# Side-chain choices in a minibinder for a Bacillota UPF0102 protein

The target is the UPF0102 protein SAMN02745180_01910, from Bacillota.

Target sequence: MNNNIEKGIIGEEIACKYLMSKDYIILERNYRNKMGEIDIIAKNGELIVFVEVKTRTSTNYGYAYEAVNKKKQTKIINTALCYIKQYNLKNFQFRFDIIEIYLGKENKINHFEDAFV

Starting binder sequence: QDPTIFTEDELRELAAVYGARRLFKVVARHVGASEADIEAVRNADDPAELFKQHMVAFMRRNGMFREPGQ

Computed backbone of the complex, before any changes:
């Protein structure tokens, strides 16, 4: 498990299992259109959450991790609006979250609810 | 239909949902509404209509809007 693509896949899988353990239902993974992409779309009751997954290892530089930058946030929000329209979602609340996954001997999960507020 | 192209009616519906929801500020800032614009929407006679106007302007600028007759 030595490249960024493989680490991203593992990180996303860990994030999905974490969300399901918190009683979220996974609605979509890797939703993509010409506006951008969303890693995980999940539901908890009347709340739909658009999740960006960030996967890191202990060998990554500890730059002050710039959150999801403005350009990336723009792409995610545009893509979420397309999703809401595509599925005619009317009776839900919406939230944007970040889940950070630190891969190591024991994986660490940081879940930042409402991270784009 | 192309999910990346919005009509005015679709934006009206989205604005009605967002006008009463926690997501409102995130989307308002995204579409370029100032804090003064956000306050004006909250105090408007028809908040959803005013918010929709901000969404239409944004979608038009970004090539995501279907003009009437398109």
């Amino acid at each position: 498990m030595n490249n960024n693509i493989e680490k991203g896949i593992i990180g996303e899988e860990i994030a999905c299992k974490y969300l399901m353990s918190k009683d979220y239902i996974i609605l979509e993974r890797n939703y993509r259109n010409k506006m951008g992409e969303i890693d995980i779309i999940a539901k908890n009751g009347e709340l739909i959450v658009f999740v960006e997954v960030k996967t890191r290892t202990s060998t990554n530089y500890g730059y002050a991790y710039e959150a999801v930058n403005k350009k990336k946030q723009t792409k995610i929000i545009n893509t979420a609006l397309c999703y809401i329209k595509q599925y005619n979602l009317k009776n839900f609340q919406f939230r944007f979250d970040i889940i950070e996954i630190y891969l190591g001997k024991e994986n660490k999960i940081n879940h930042f609810e409402d991270a784009f507020v | 239909q192309d999910p990346t192209i919005f009509t005015e009616d679709e934006l009206r519906e989205l604005a009605a949902v967002y006008g009463a929801r926690r997501l409102f500020k995130v989307v308002a800032r995204h579409v370029g509404a100032s804090e003064a614009d956000i306050e004006a929407v909250r105090n408007a006679d028809d908040p959803a209509e005013l918010f929709k106007q901000h969404m239409v302007a944004f979608m038009r600028r970004n090539g995501m809007f279907r003009e009437p007759g398109q």

All structures and outcomes here come from computer prediction, not laboratory measurement.

## Trial 1: Pro3Trp

Problem: Binder loop residue Pro3 makes a backbone hydrogen bond to target Lys85. What does Pro3Trp do?

Solution: The calculation strongly disfavors it, so the starting design stays. The variant cannot be placed reliably on the target, leaving no contacts to explain why.

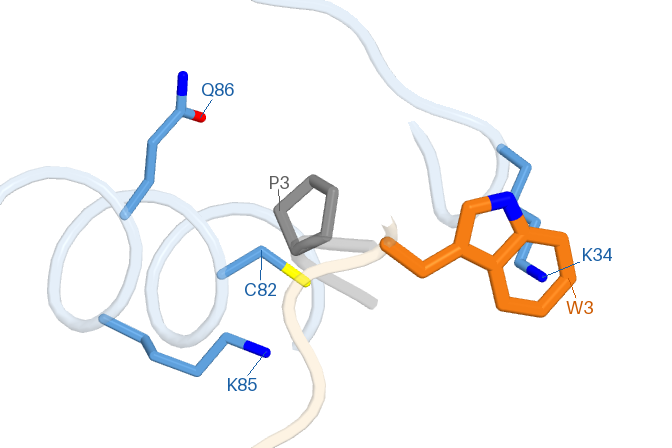
Pro3Trp overlaid on the earlier design's pose, with the old side chain gray, the new one orange, and target Lys34, Cys82, Lys85 and Gln86 blue. These views use one predicted model apiece and draw its polar contacts as dashes; the text counts only contacts that most of the models share.

## Trial 2: Arg21Ser/Phe58Tyr

Problem: Binder loop residue Arg21 grazes target Lys90, Phe92 and Gln93, while Phe58, in binder helix 4, rests against target Asn78. How does Arg21Ser/Phe58Tyr fare?

Solution: The modelled interaction gets stronger, and both edits carry forward. Ser21 only brushes target Gln93, while Tyr58 hydrogen-bonds to Asn78. Binder Pro3 gains packing with target Gln86 and binder Val17 with target Phe94, though binder Val26 loses target Phe96. Pairing a hydroxyl with an amide plausibly helps, but neither edit can be credited alone.

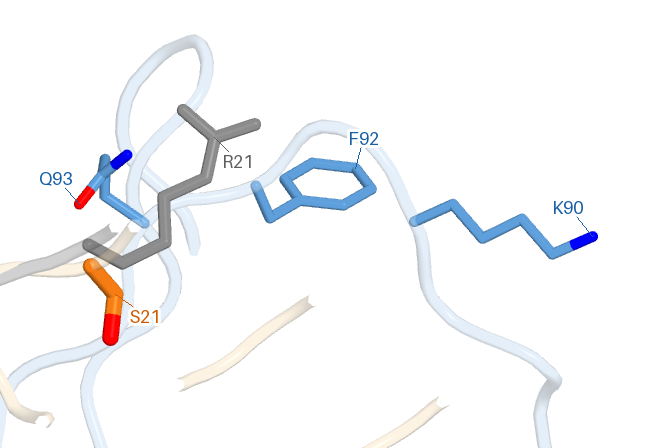
Arg21Ser beside target Lys90, Phe92 and Gln93.

## Trial 3: Asp2Trp/Val17Ile

Problem: Binder loop residue Asp2 forms a salt bridge with target Lys34 and a backbone hydrogen bond to Lys85. Val17, in binder helix 1, contacts target Phe94. What follows from Asp2Trp/Val17Ile?

Solution: The pair is predicted to diminish binding sharply and is dropped. No dependable bound arrangement emerges. Removing the negative charge facing Lys34 may be responsible, though the edits are not separated here.

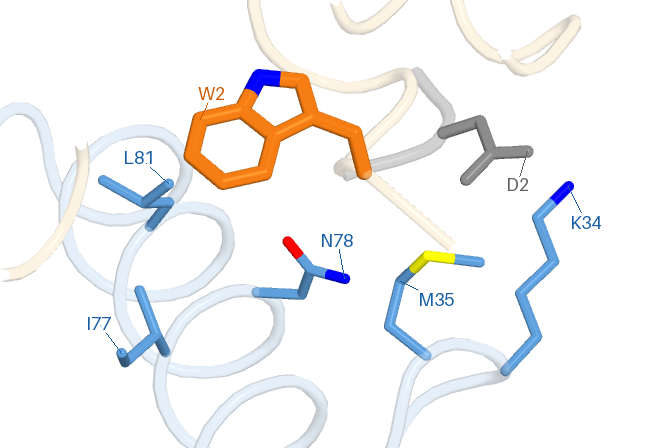
Asp2Trp overlaid on the earlier design's pose, with target Lys34, Met35, Ile77, Asn78 and Leu81.

## Trial 4: Pro3Trp

Problem: In the best design so far, binder Pro3 touches target Gln86 as well as bonding to Lys85. What does Pro3Trp do in this setting?

Solution: The modelled interaction is about the same, and proline stays. Trp3 keeps the backbone bond and lies against both target residues, while binder Asp2 loses its bond to Lys85. The contrast with trial 1 suggests that an edit's effect depends on the rest of the binder.

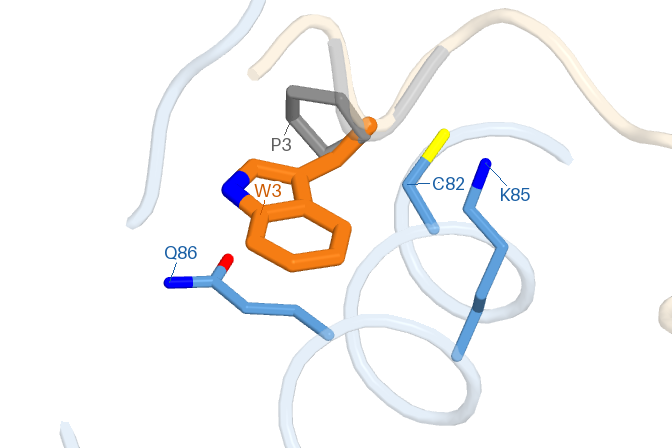
Pro3Trp near target Cys82, Lys85 and Gln86.

## Trial 5: Met59Trp

Problem: Met59, in binder helix 4, only just reaches target Leu81. How does the larger side chain of Met59Trp compare?

Solution: The modelled interaction gets much weaker, so methionine remains. Trp59 does pack against Leu81, but binder Pro3 loses target Gln86. The rigid ring may be too bulky here, disturbing the fit even as it adds a hydrophobic contact.

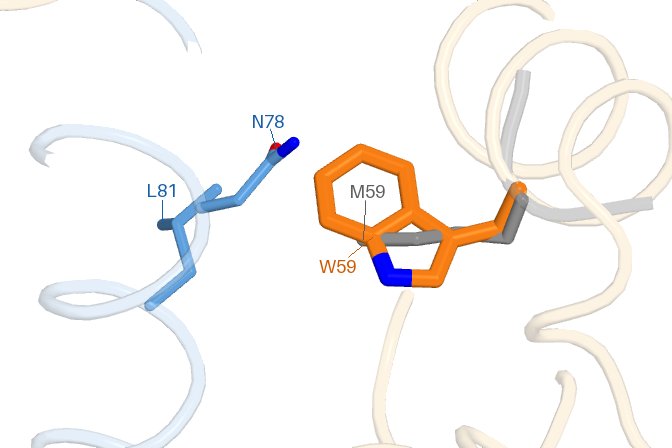
Met59Trp with target Asn78 and Leu81.

## Trial 6: Pro3Tyr

Problem: Binder Pro3 has its backbone bond to target Lys85 and its contact with Gln86. What comes of Pro3Tyr?

Solution: The calculation shows no real preference, and the edit is set aside. Tyr3 leans on Lys85 and Gln86, but binder positions 2 and 3 lose their backbone bonds to Lys85. Added packing may offset the lost bonds.

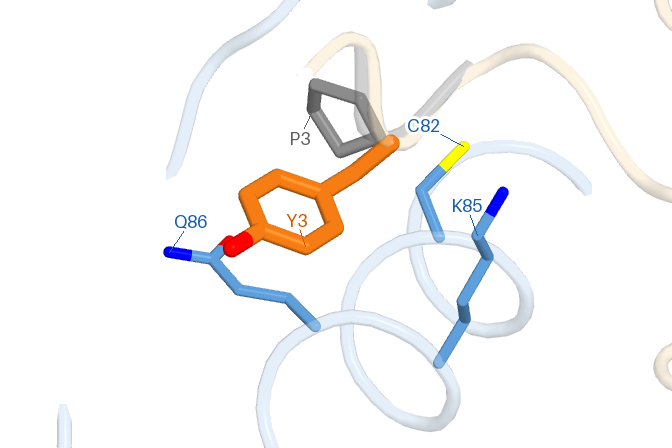
Pro3Tyr near target Cys82, Lys85 and Gln86.

## Trial 7: Leu23Thr/Tyr58Thr

Problem: Binder loop residue Leu23 covers Phe94, Arg95 and Phe96 on a target strand, and binder Tyr58 hydrogen-bonds to target Asn78. What happens with Leu23Thr/Tyr58Thr?

Solution: The pair is heavily disfavored by the calculation and is discarded. The binder's placement becomes uncertain. Threonine may be too polar for the phenylalanines, too short to reach Asn78, or both.

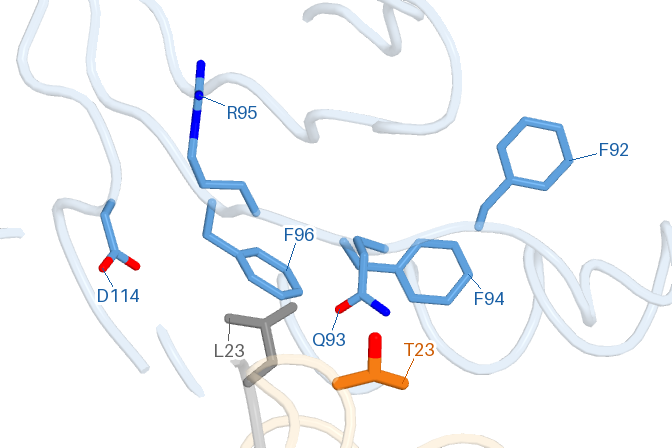
Leu23Thr with target residues including Phe94, Arg95 and Phe96.

## Trial 8: Thr4Trp/Phe6Trp

Problem: In the binder's opening loop, Thr4 contacts target Asn33, Lys34, Met35 and Cys82 and hydrogen-bonds to Lys34. Binder Phe6 sits against target Leu81, Cys82 and Lys85. How does Thr4Trp/Phe6Trp fare?

Solution: Predicted binding hardly changes, and neither edit is kept. Both tryptophans lose Cys82, and position 4 loses its hydrogen bond. Binder Asp2 gives up its lysine interactions and binder Pro3 its packing on target Gln86. Possibly in compensation, binder Tyr18 hydrogen-bonds to the target backbone at Leu89 and Lys90, and binder Val26 meets target Ile77.

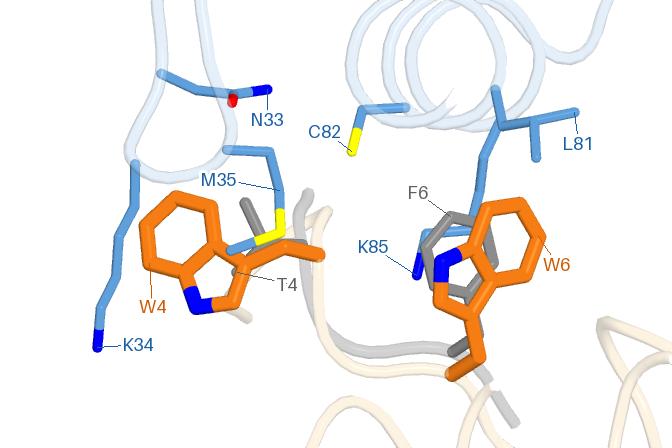
Thr4Trp/Phe6Trp with target Asn33, Lys34, Met35, Leu81, Cys82 and Lys85.

## Trial 9: Thr4Tyr

Problem: Binder Thr4 spans the target's Asn33–Met35 loop and helical Cys82. What is the effect of Thr4Tyr?

Solution: The modelled interaction gets weaker, and threonine stays. Tyr4 retains Asn33 and Lys34 but loses Met35, Cys82 and the hydrogen bond. The binder's Asp2 salt bridge and Pro3 packing also go, suggesting that the ring shifts the loop.

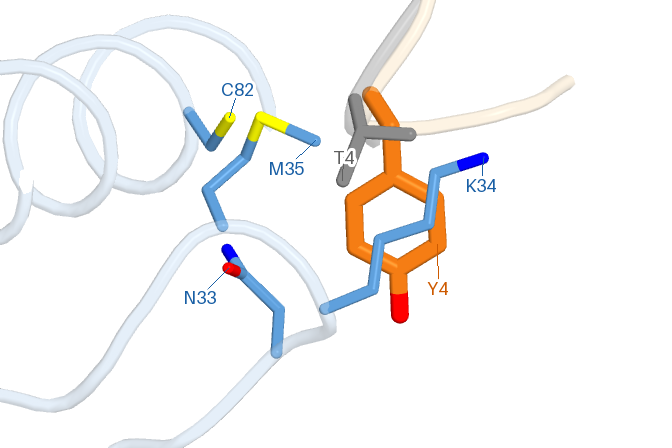
Thr4Tyr beside target Asn33, Lys34, Met35 and Cys82.

## Trial 10: Thr4Ile/Ala20Leu

Problem: Binder Thr4 combines packing with a hydrogen bond to target Lys34, while Ala20, in binder helix 1, skims target Gln93. What does Thr4Ile/Ala20Leu do?

Solution: It is predicted to diminish binding and is left behind. Ile4 keeps only packing against target Lys34 and Met35, and Leu20 finds no lasting partner. Isoleucine branches like threonine but lacks its hydroxyl, which may matter, although Leu20 could share the blame.

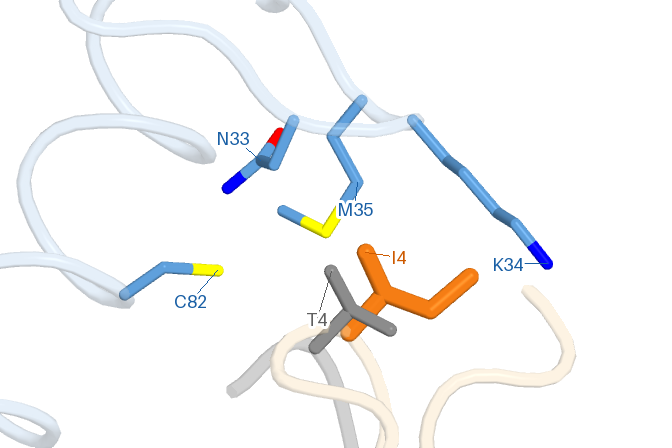
Thr4Ile beside target Asn33, Lys34, Met35 and Cys82.

## Trial 11: Phe6Gly/Val17Ile

Problem: Binder Phe6 lies along target Leu81, Cys82 and Lys85, and binder Val17 meets target Phe94. How does Phe6Gly/Val17Ile compare?

Solution: The calculation strongly disfavors the pair, which is dropped. It yields no trustworthy complex. Glycine removes the ring and probably loosens the loop, but Val17Ile, also present in trial 3, cannot be cleared.

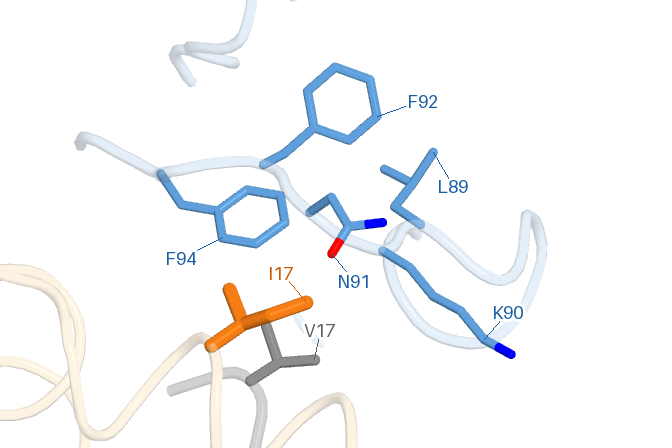
Val17Ile with target residues including Leu89, Lys90 and Phe94.

## Trial 12: Asp2Leu

Problem: Binder Asp2 pairs its charge with target Lys34 and makes a backbone bond to Lys85. What happens with Asp2Leu?

Solution: Predicted binding falls steeply, so aspartate remains. The model cannot settle on a bound position. Together with trial 3, this suggests that a hydrophobic side chain is a poor substitute for the acid beside Lys34.

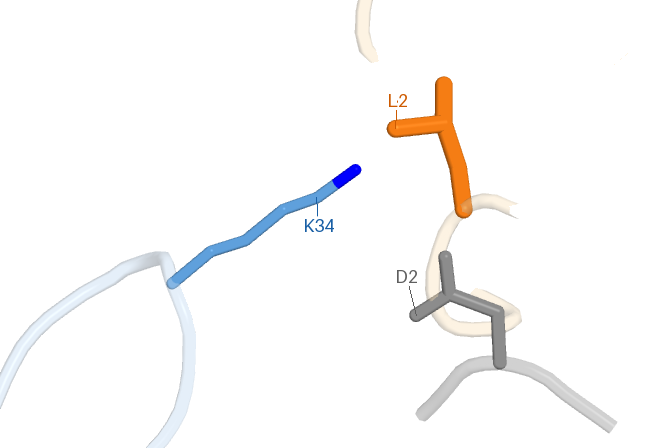
Asp2Leu overlaid on the earlier design's pose, with target Lys34.

## Trial 13: Leu23Ile

Problem: Binder Leu23 rests on target Phe94, Arg95 and Phe96. What does moving its branch point with Leu23Ile do?

Solution: The edit is favored by the calculation and joins the best design so far. Ile23 keeps both phenylalanines and leaves Arg95. Binder Val17, Val26 and Val27 gain target Lys90, Phe96 and Leu81 respectively, while binder Leu14 loses target Ile84. The new shape probably helps neighboring hydrophobic side chains settle in.

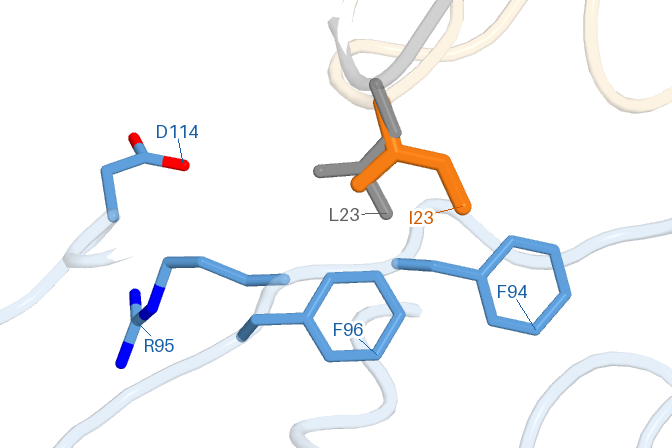
Leu23Ile with target Phe94, Arg95, Phe96 and Asp114.

## Trial 14: Tyr18Ile

Problem: Tyr18, in binder helix 1, contacts target Leu81 and Ile84. How does Tyr18Ile fare?

Solution: It is predicted to boost binding greatly and is carried forward. Ile18 sits against target Leu81 and Phe94, and binder Leu14 now reaches Leu81 and Ile84. A smaller, wholly nonpolar side chain likely suits this greasy patch and leaves room for Leu14, one helical turn away.

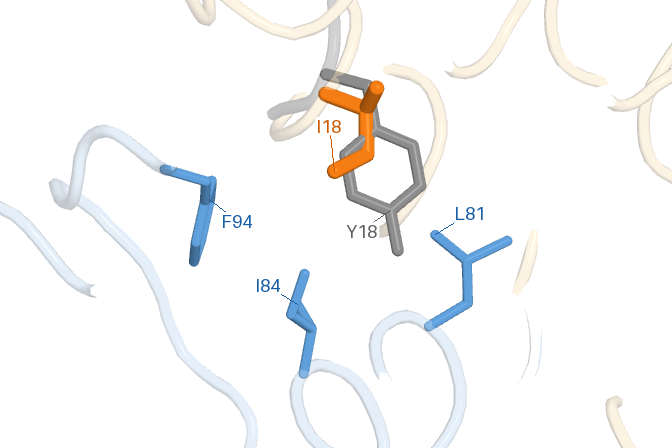
Tyr18Ile among target Leu81, Ile84 and Phe94.

## Trial 15: Asp37Glu

Problem: Asp37, in binder helix 3, has no persistent target contact. What comes of Asp37Glu?

Solution: The modelled interaction is essentially unchanged, and the edit is not kept. Glu37 also lacks a steady partner, so lengthening the acid presumably offers the interface nothing.

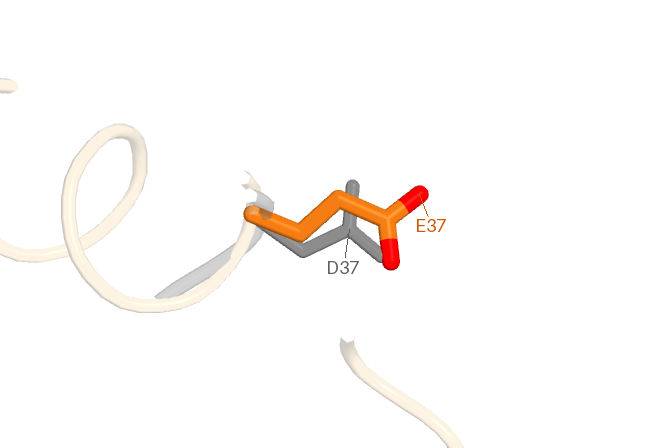
Asp37Glu, with no target residue near enough to draw.

## Trial 16: Ile5Val

Problem: Binder loop residue Ile5 makes a backbone hydrogen bond to target Lys85. What does Ile5Val do?

Solution: Predicted binding holds level, and isoleucine stays. Val5 makes the same bond, which probably depends little on the missing methyl group.

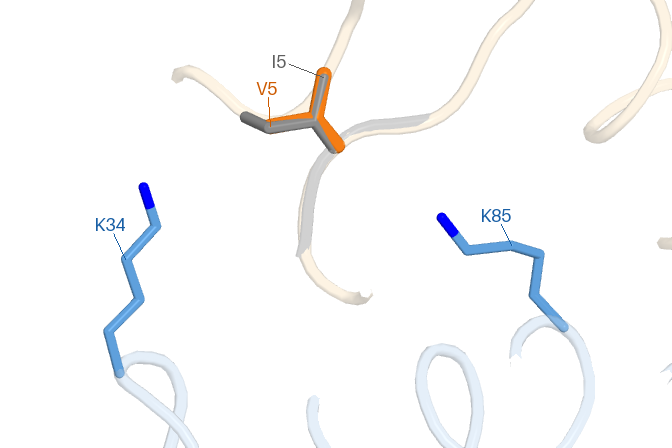
Ile5Val near target Lys34 and Lys85.

## Trial 17: Glu13Arg

Problem: Glu13, in binder helix 1, forms a salt bridge with target Lys90. What happens when Glu13Arg reverses the charge?

Solution: The calculation rates the two about equally, so glutamate remains. Arg13 loses the bridge and merely grazes target Asn88, while binder Met55 gains target Leu81. Either the bridge contributes little or the new packing may make up for it.

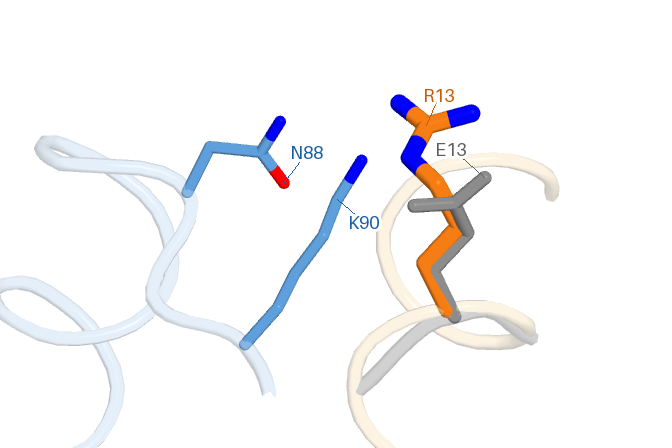
Glu13Arg beside target Asn88 and Lys90.

## Trial 18: Ile23Val/Met59Ala

Problem: Binder Ile23 contacts target Phe94 and Phe96, and binder Met59 lightly brushes target Leu81. How does trimming both with Ile23Val/Met59Ala compare?

Solution: The modelled interaction stays about the same, and neither edit is adopted. Val23 holds both rings, while Ala59 has no steady contact. Binder Met55 meets Leu81 as binder Leu14 and Val27 leave it, perhaps an even exchange.

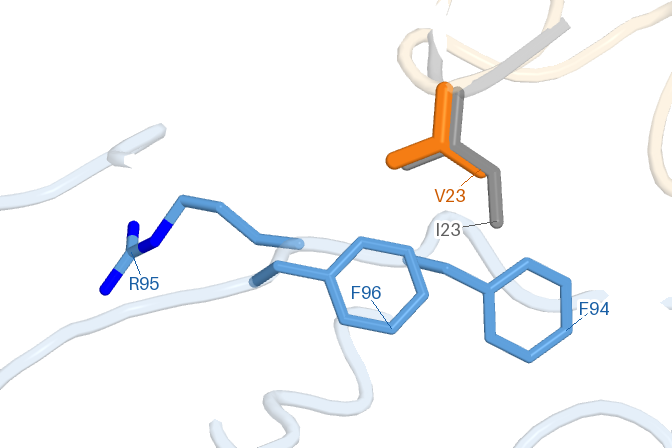
Ile23Val with target Phe94, Arg95 and Phe96.

## Trial 19: Ile23Val

Problem: Binder Ile23 still lies against target Phe94 and Phe96. What does Ile23Val do alone?

Solution: Predicted binding is again little changed, and isoleucine stays. Val23 keeps both contacts, so a smaller branched hydrophobic residue seems sufficient. This also suggests that Met59Ala costs little in trial 18.

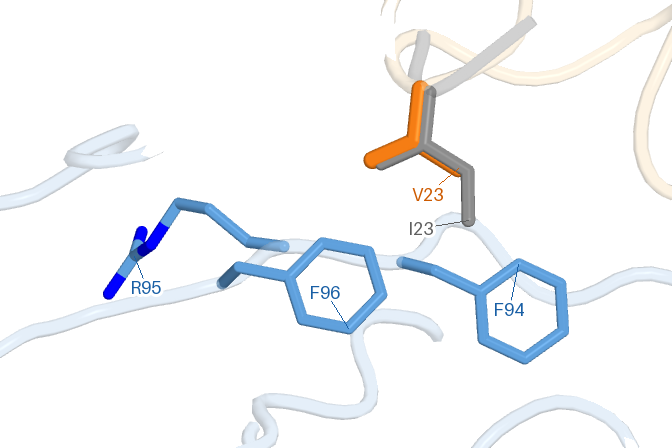
Ile23Val beside target Phe94, Arg95 and Phe96.

## The overall best design

The best design carries Tyr18Ile/Arg21Ser/Leu23Ile/Phe58Tyr. The calculation favors it over the start by a wide margin and predicts its interface with confidence.

Final sequence: QDPTIFTEDELRELAAVIGASRIFKVVARHVGASEADIEAVRNADDPAELFKQHMVAYMRRNGMFREPGQ

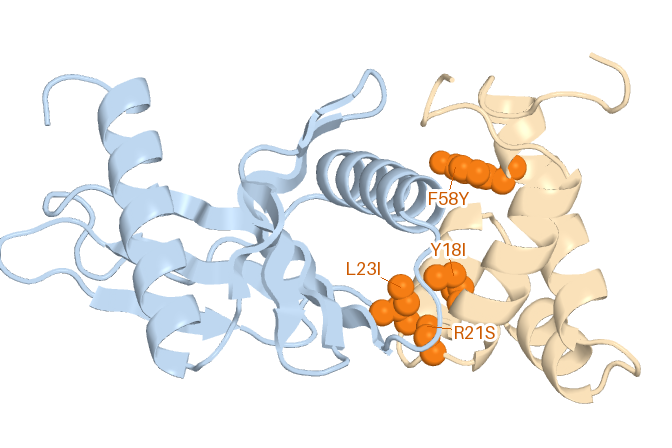
The whole final complex, with the target pale blue, the binder pale orange, and side chains that differ from the start as orange spheres.

## What this target wants from a binder

The predictions favor branched, nonpolar side chains over target Leu81, Ile84, Phe94 and Phe96. The clearest preferences are isoleucine over tyrosine at binder position 18, and isoleucine or valine at 23. Binder Phe6, Leu14, Val17, Val26 and Val27 complete this hydrophobic surface.

Around it, the predictions favor polar partners: binder Asp2 for target Lys34, and compact Thr4 against the target's Asn33–Met35 loop. Binder His30 and Tyr58 hydrogen-bond to target Asn78, although tyrosine's benefit is seen only together with Ser21. Binder positions 3 and 5 hold target Lys85 through backbone bonds, and binder Glu10 and Arg22, both untested, form salt bridges with target Lys85 and Asp114 respectively.

Binder positions 5, 13 and 37 tolerate the edits tried, while tolerance at 3 depends on the surrounding design. The predictions argue against hydrophobic replacements for Asp2, tyrosine at 4 and tryptophan at 59. They also disfavor Thr4Ile/Ala20Leu, Phe6Gly/Val17Ile and Leu23Thr/Tyr58Thr, each judged only as a pair.